# Antibody substitutions against an Enterococcus post-transcriptional regulator

The target was a post-transcriptional regulator from Enterococcus, possibly a single domain of it.

Target sequence: MKWWEKWYFGKSLRQKLSEFHGAGYEHVTIAELWEYCQWLWSKKKVQKKSEQRQLLQQVTPYDFFDYQQIQIRTHQESLQEMEDFSDLF

Starting antibody Fv, with each chain numbered sequentially: VH: QITLKESGPTLVKPTQTLTLTCTVSGFSLTAFGVNWIRQPPGKALEWLGVILGNGDTEYNAAFMSRLTITKDNSKNQVVLTMNNMDPVDTATYYCAREFELTWAETFDYWGQGTLVTVSS VL: DIQMTQSPSSLSASVGDRVTITCKASQDIMKFVAWYQQKPGKAPKLLIYDAKTRFTGVPDRFSGSGYGTDFTFTISSLQPEDIATYFCQQAWDYPLTFGQGTKLEIK

Backbone model:
């Protein structure tokens, strides 16, 4: 976390985390939610802070967990590729 | 070597305007928010407001009609202005640096405080 | 505004004792609570943030716990230099609010 990110996103991020926990997803951390937001803004090519905050406010648990499933699958595929590569040494 | 220091003790008459200066050292006012907090004698601390590194402000709604926080980044000074002082405003006034390494709103370094007495 | 209710208001203990102080928030603030130490005539010092994370240089005898509305601050083995007033702060949203404090004395 960079110091100026707190100014723009701190309140919105804490509020969004509270919405997740209130919906029963109490294991979700602020760090995981922050990682998702950065990925989302990169994917949608959004650079303006006001638009980034608007996207953050629209984040849902469904979209967040769909992202996490994609990350888990991609990581597992990467590990399998590394394992296959190590068989060549 | 991070320090904050409020201007010295102030005696103010009712209805007058209070002006306090927080002088900081060891960090940049463009990188950290500075908050004003007060403590009336024998009572809990009260948060008054903050000026962020980018210059944006937030005020406690209970005080916002008479409270202004400004700064001069090059002089390392943050200024609290509070109009229409009343004896109930008698308190020790602190400035404090926002701890920027957490998503929570906490204060890592505080000034020593200055006593402001409002009396006729 | 979020009210922080701290207890006890004062506490007397012996060196080596385990000391526990509690704060209750008037609404769910998740982990966003901080604890401060203030010695007479001195500025407050941050001890704990995010409910349980020690600030830099804080001895590990100081700890915090809790989530939601109920928070606990603990000194595992009281030392003579721990004489102070301790208070909690909700760090959730503006206006930031504080507990009224616990004055800790050594017997």
């Amino acid at each position: 976390m960079k110091w100026w990110e707190k100014w723009y996103f701190g309140k919105s991020l804490r509020q969004k985390l509270s919405e997740f926990h209130g919906a029963g997803y109490e294991h979700v951390t602020i760090a995981e939610l922050w990682e998702y937001c950065q990925w989302l803004w990169s994917k949608k090519k959004v650079q303006k802070k006001s638009e980034q905050r608007q996207l953050l406010q629209q984040v849902t648990p469904y979209d967040f967990f769909d992202y996490q499933q994609i990350q888990i699958r991609t990581h597992q595929e990467s590990l399998q590729e590394m394992e296959d590569f190590s068989d060549l040494f | 070597q991070i320090t904050l220091k409020e201007s010295g003790p102030t005696l103010v008459k009712p209805t007058q305007t209070l002006t306090l200066t927080c002088t900081v050292s060891g960090f940049s006012l463009t990188a950290f928010g500075v908050n004003w907090i007060r403590q009336p004698p024998g009572k809990a601390l009260e948060w008054l407001g903050v000026i962020l590194g980018n210059g944006d402000t937030e005020y406690n709604a209970a005080f916002m009609s008479r409270l202004t926080i400004t700064k001069d980044n090059s002089k390392n000074q943050v200024v609290l202005t509070m109009n229409n002082m009343d004896p109930v405003d008698t308190a020790t006034y602190y400035c404090a640096r926002e701890f920027e390494l957490t998503w929570a709103e906490t204060f890592d370094y505080w000034g020593q405080g200055t006593l402001v007495t409002v009396s006729s | 505004d979020i009210q922080m209710t701290q207890s006890p208001s004062s506490l007397s203990a012996s060196v080596g004792d385990r000391v526990t102080i509690t704060c209750k928030a008037s609404q769910d603030i998740m982990k966003f609570v901080a604890w401060y130490q203030q010695k007479p005539g001195k500025a407050p010092k941050l001890l704990i943030y995010d409910a349980k994370t020690r600030f830099t240089g804080v001895p590990d005898r100081f700890s915090g716990s809790g989530y939601g509305t109920d928070f606990t601050f603990t000194i595992s083995s009281l030392q003579p230099e721990d004489i102070a007033t301790y208070f909690c702060q909700q760090a959730w949203d503006y206006p930031l609010t504080f507990g009224q404090g616990t004055k800790l004395e050594i017997k």

All structures and binding outcomes here came from computed models of the complex, not from measurements.

## Round 1: heavy T102M

Predicted affinity decreased with heavy T102M in CDR-H3. The threonine had hydrogen-bonded through its backbone to target K6, whereas the methionine variant could not be placed reliably on the target. A small, branched side chain may have helped shape the loop for that bond. The starting design remained the baseline.

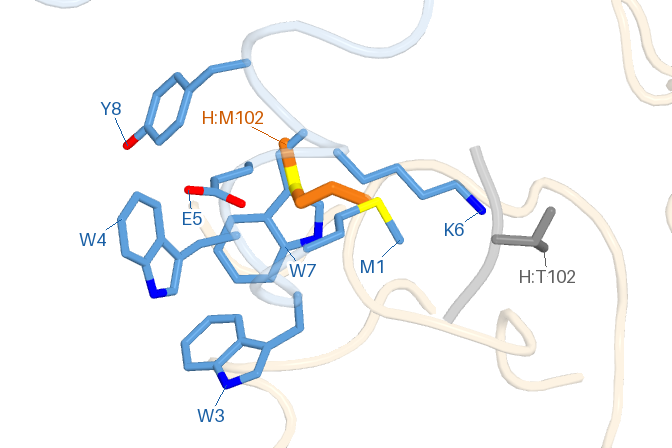
Heavy T102M laid onto the earlier pose near target W3, K6 and W7, with the old side chain gray, the new one orange and target residues blue. Here and below, any dashes link polar atoms that lie close in one sampled model; the text goes by what most predictions agree on, which may be fewer bonds.

## Round 2: light K31Y

Light K31Y in CDR-L1 produced a large increase in predicted affinity and became the baseline. The lysine had only grazed target I30. Tyrosine packed against target L17, and light Y67 in the framework gained packing with target H21. An aromatic ring probably suited this hydrophobic patch of helix better than a flexible, charged chain.

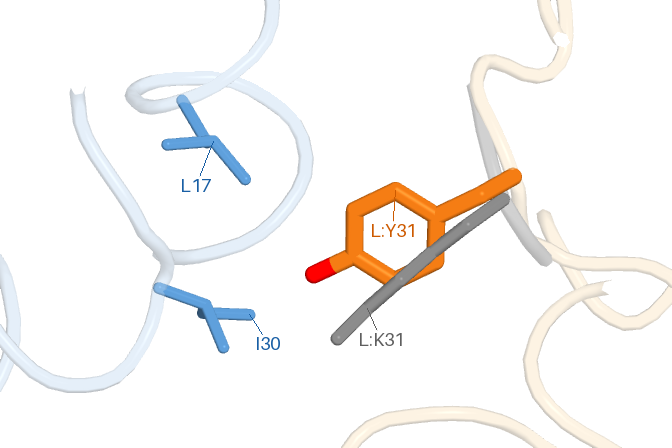
Light K31Y beside target L17 and I30.

## Round 3: heavy N54S

Heavy N54S in CDR-H2 left predicted affinity about the same and was not kept. Asparagine had rested against target W7, while serine met target W3. Heavy T30 gained a backbone hydrogen bond to W3, but heavy A31 lost its packing there and heavy E100 lost its hydrogen bond to W7. These gains and losses may have cancelled.

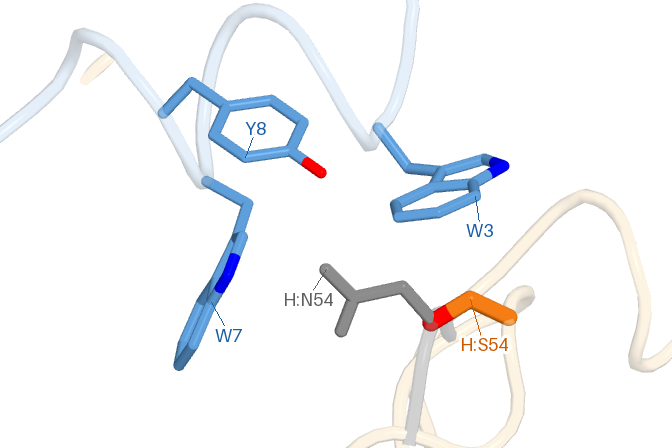
Heavy N54S with target W3, W7 and Y8.

## Round 4: light Y31R

The predicted effect of light Y31R was strongly negative, so tyrosine stayed. Its ring had covered target L17, and with arginine no dependable binding arrangement emerged. Like the original lysine, arginine is long and positively charged, which likely made it a poor neighbor for leucine.

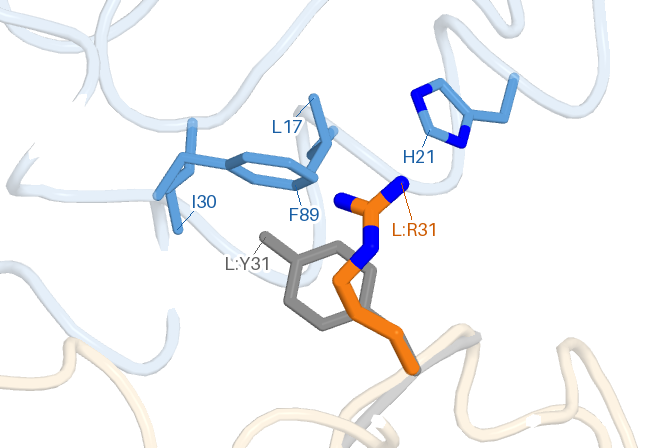
Light Y31R near target L17, H21, I30 and F89.

## Round 5: heavy A104K

Heavy A104K in CDR-H3 sharply decreased predicted affinity and was dropped. The alanine's backbone had hydrogen-bonded to target K6, but the lysine variant's placement was too uncertain to read contacts from. Extra bulk may have crowded the loop, and a positive charge near target K6 and R14 could have added repulsion.

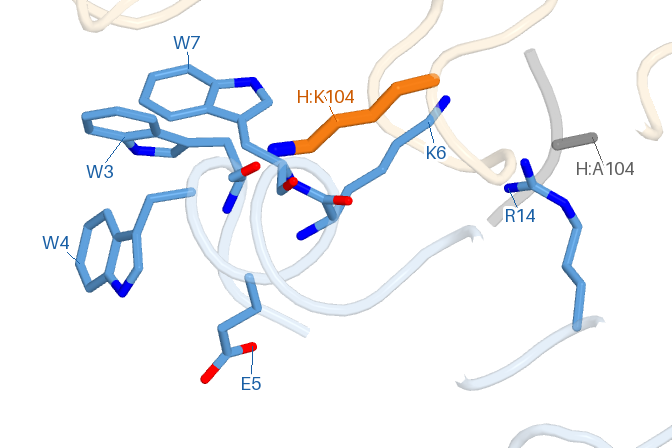
Heavy A104K laid onto the earlier pose, with target residues including K6, W7 and R14.

## Round 6: heavy A31N

With heavy A31N in CDR-H1, the predicted effect was roughly neutral, and the baseline held. Alanine and asparagine both lay against target W3. The larger, polar amide apparently fitted without finding anything new to do.

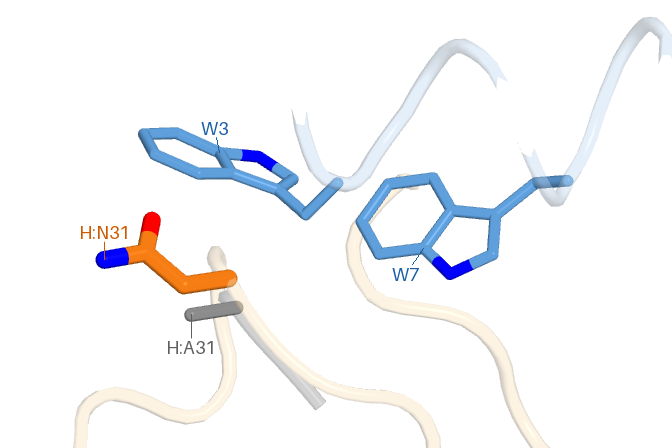
Heavy A31N next to target W3 and W7.

## Round 7: heavy A31D

Predicted affinity increased with heavy A31D, which was carried forward. Aspartate only brushed target W3, where alanine had packed. Heavy N54 also lost its packing with target W7, heavy E100 its hydrogen bond to W7, and heavy W103 its contact with target F9. The contacts did not explain the gain, though a negative charge might have complemented the lysines near the target's N-terminus.

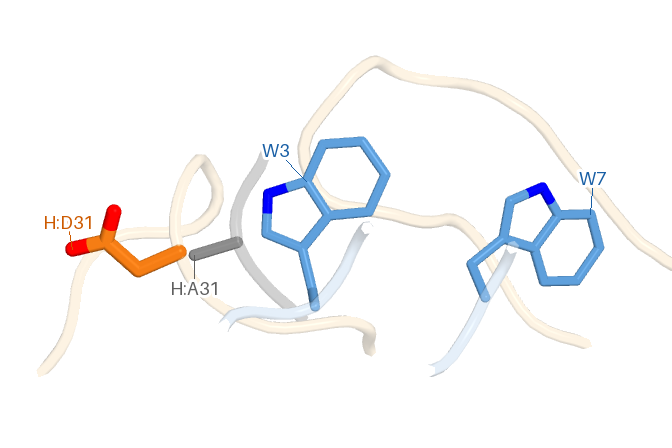
Heavy A31D next to target W3 and W7.

## Round 8: light W92Q

Light W92Q in CDR-L3 had a negative predicted effect and was set aside. Glutamine preserved the backbone hydrogen bond to target R14 but gave up tryptophan's packing against R14 and Q15. Next door, light D93 lost its packing and salt bridge with target K11. Heavy-chain contacts with target W3 and W7 returned, apparently without making up for the broad ring.

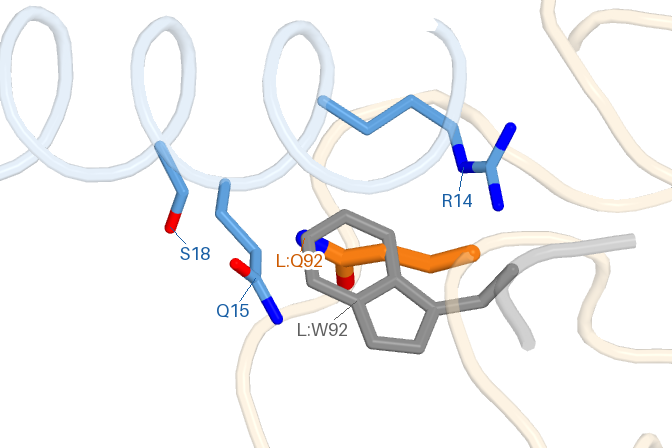
Light W92Q with target R14, Q15 and S18.

## Round 9: heavy E58D

Predicted affinity hardly moved with heavy E58D in CDR-H2, and glutamate was retained. Both acids sat against target W7. Aspartate carries the same charge on a chain one carbon shorter, so this contact seemed tolerant of a small change in reach.

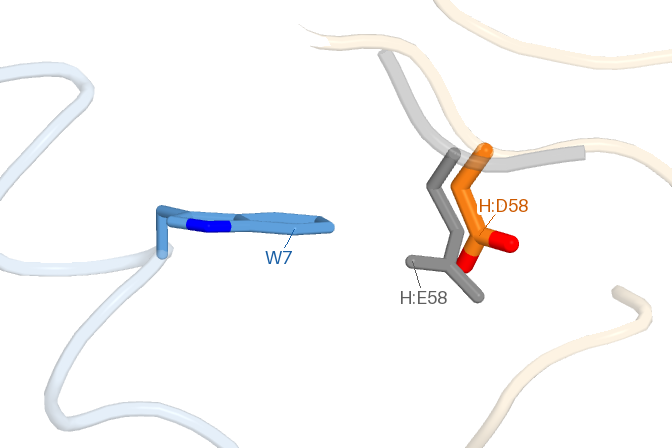
Heavy E58D beside target W7.

## Round 10: light W92N

Light W92N caused a large decrease in predicted affinity, leaving the baseline unchanged. Again the backbone bond to target R14 survived while packing against R14 and Q15 vanished, and light D93 stopped packing against target K11. Both amides pointed to the value of tryptophan's flat surface, although the contacts did not show why asparagine cost more than glutamine.

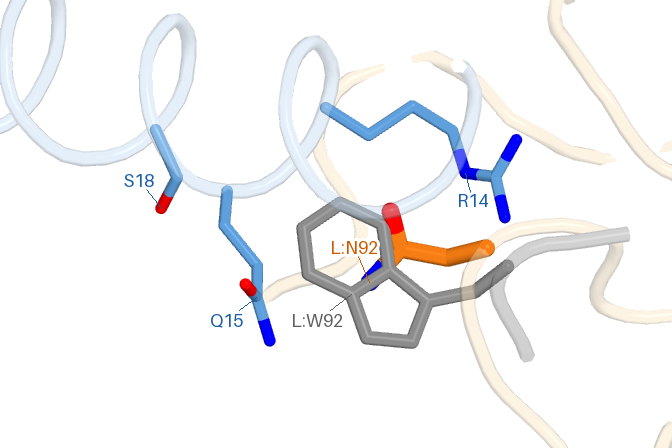
Light W92N with target R14, Q15 and S18.

## Round 11: heavy W103I

For heavy W103I in CDR-H3, the predicted effect was strongly negative, and tryptophan stayed. It had nestled among target M1, E5, K6, G10, L13, I30 and W34, with its backbone hydrogen-bonded to target R14. The isoleucine variant yielded no trustworthy model of the complex. Though hydrophobic, isoleucine probably lacked the size and shape to fill this pocket.

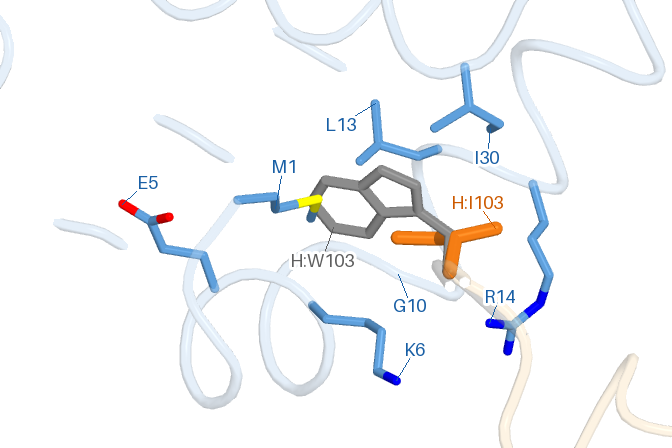
Heavy W103I among target M1, E5, K6, G10, L13, R14 and I30.

## Round 12: heavy A104Y

Predicted affinity decreased steeply with heavy A104Y, which was discarded. Alanine had supplied a backbone bond to target K6, whereas tyrosine left the antibody's position unresolved. Since a neutral ring and a charged lysine fared alike, lack of room was the likeliest shared cause.

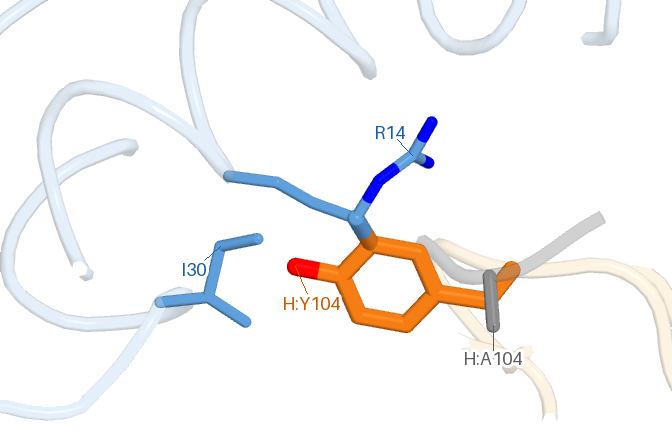
Heavy A104Y near target R14 and I30.

## Round 13: light D93T

Light D93T in CDR-L3 decreased predicted affinity and was not adopted. Aspartate had packed against target K11 and formed a salt bridge with it, while uncharged threonine made no consistent contact. Heavy D31 and N54 regained packing with target W3 and W7, respectively, but the charge pair appeared to matter more.

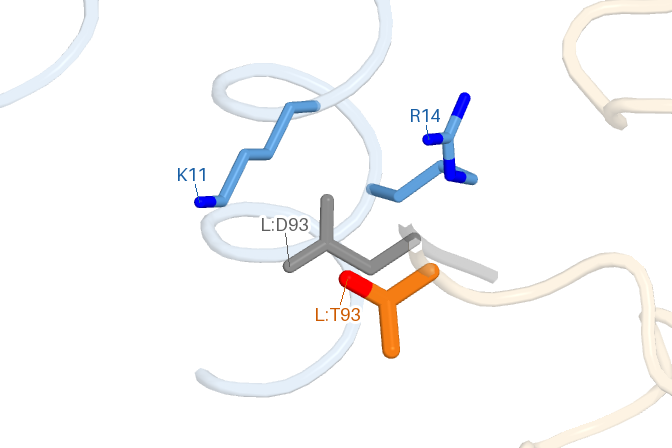
Light D93T with target K11 and R14.

## Round 14: light Y31V

The predicted effect of light Y31V was negative, so the baseline kept tyrosine. The ring had reached target L17, but valine found no lasting partner. Together with lysine and arginine, this suggested that the position needed both reach and a broad nonpolar face.

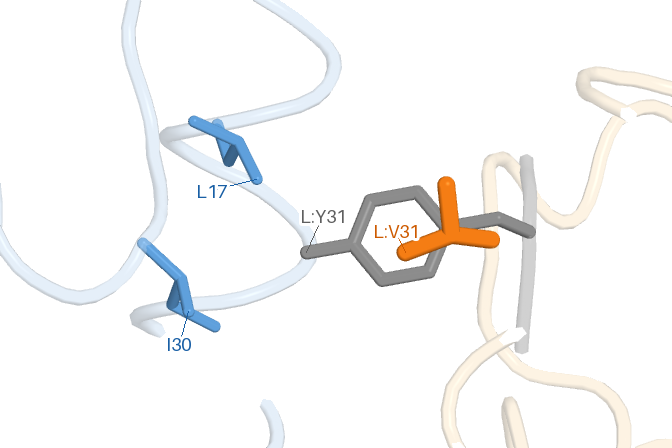
Light Y31V beside target L17 and I30.

## Round 15: heavy E100L

Heavy E100L in CDR-H3 increased predicted affinity and joined the baseline. Glutamate had packed only against target W3. Leucine contacted target K2, W3 and K6, and its backbone hydrogen-bonded to that of target M1.

Elsewhere, heavy V50, W103 and E105 gained packing with target W7, F9 and R14, respectively, while heavy E98 lost its salt bridge to target K6. Leucine plausibly matched the tryptophan ring and the lysines' hydrocarbon stems better than an acid did.

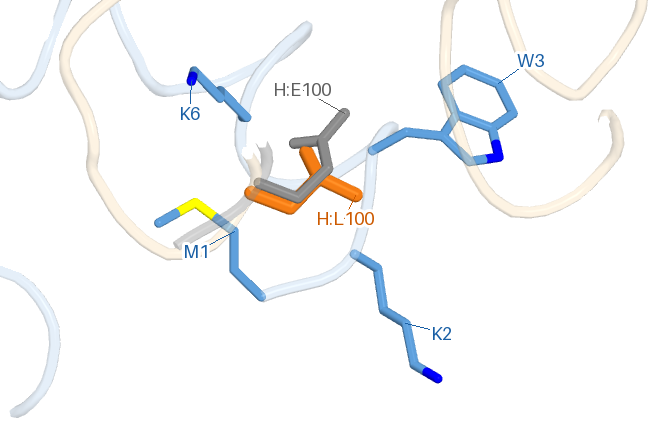
Heavy E100L with target M1, K2, W3 and K6.

## Round 16: heavy E58D

On the updated baseline, heavy E58D again had an essentially neutral predicted effect and was not kept. Either acid touched target W7. Heavy W103 lost its contact with target F9, apparently at little cost.

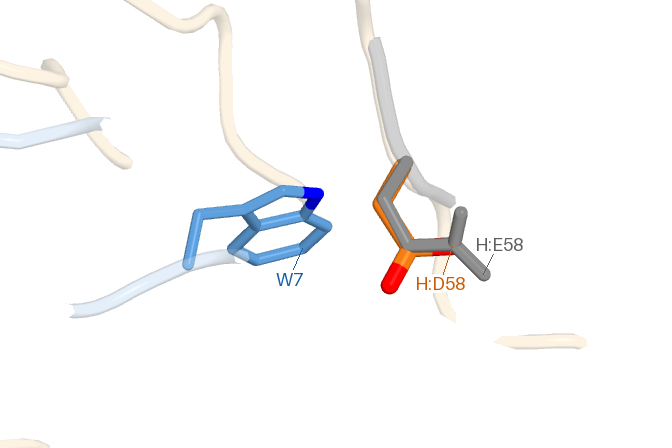
Heavy E58D alongside target W7.

## Round 17: light M30Q

Predicted affinity decreased with light M30Q in CDR-L1, so methionine remained. It had lain along target L17, S18 and H21. Glutamine still packed against the first two and hydrogen-bonded to H21 and the S18 backbone, but heavy V50 and E105 lost packing with target W7 and R14. The new bonds may not have repaid the lost packing and the cost of stripping water from an amide.

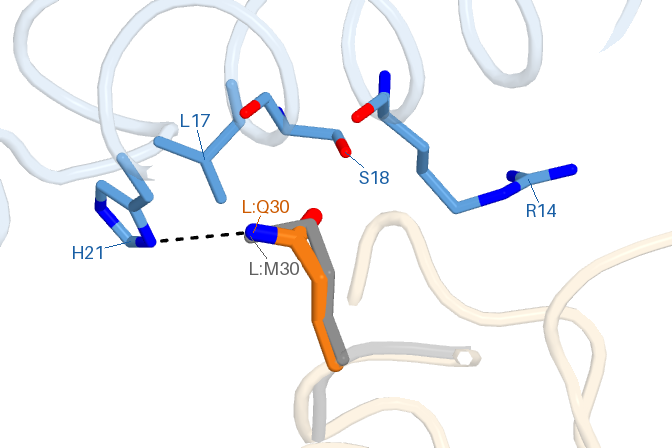
Light M30Q near target R14, L17, S18 and H21.

## Round 18: heavy G53E

Heavy G53E in CDR-H2 had a strongly negative predicted effect and was rejected. Glycine had scarcely met target W3, whereas glutamate packed against target W3 and W4 and hydrogen-bonded to W3 and the W4 backbone. Heavy E98 also gained packing with W3 and recovered its salt bridge to target K6.

In exchange, heavy T30 lost its backbone bond to target W3, and heavy V50 and N54 lost packing with target W7 and W3. The contacts alone did not account for so large a drop. Glycine may have allowed a loop shape that glutamate strained.

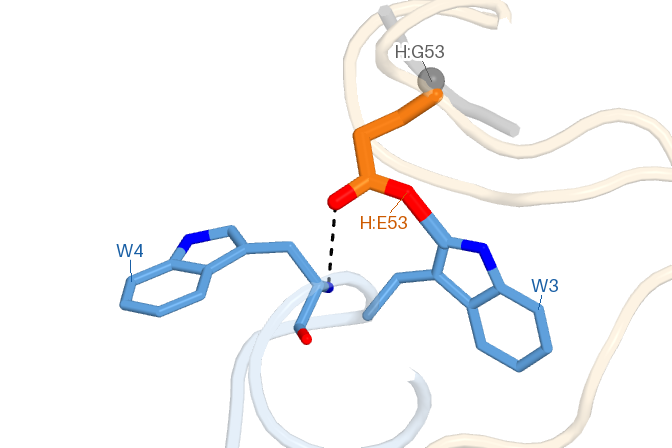
Heavy G53E beside target W3 and W4.

## The final design: heavy A31D/E100L and light K31Y

The best variant of the series combined heavy A31D/E100L with light K31Y, giving a large increase in predicted affinity over the start and a confidently modelled interface.

Final sequence: VH: QITLKESGPTLVKPTQTLTLTCTVSGFSLTDFGVNWIRQPPGKALEWLGVILGNGDTEYNAAFMSRLTITKDNSKNQVVLTMNNMDPVDTATYYCAREFLLTWAETFDYWGQGTLVTVSS VL: DIQMTQSPSSLSASVGDRVTITCKASQDIMYFVAWYQQKPGKAPKLLIYDAKTRFTGVPDRFSGSGYGTDFTFTISSLQPEDIATYFCQQAWDYPLTFGQGTKLEIK

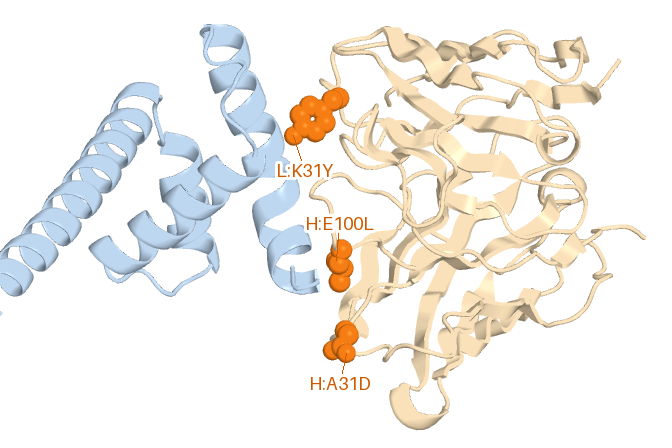
The whole complex, with the target pale blue, the antibody pale orange, and the side chains from heavy A31D/E100L and light K31Y as orange spheres.

## What this target wants from a binder

The predictions favored an interface built around CDR-H3. Heavy W103 filled the pocket by target L13, I30 and W34, and leucine at heavy 100 covered the target's N-terminus. The backbones of heavy F99, T102 and A104 held target K6, while heavy E105 paired with target R14. Aspartate was preferred at heavy 31 for unclear reasons, and heavy 54 and 58 tolerated the conservative substitutions tried.

On the light chain, the models preferred methionine at 30 and tyrosine at 31 against target L17, tryptophan at 92 over target R14 and Q15, and an acid at 93 facing target K11.

They disfavored larger side chains at heavy 53, 102 and 104, smaller replacements for heavy W103 or light W92, and positive or short residues at light 31. Extra hydrogen bonds were no guarantee either: at light 30 and heavy 53, they came with lower predicted affinity.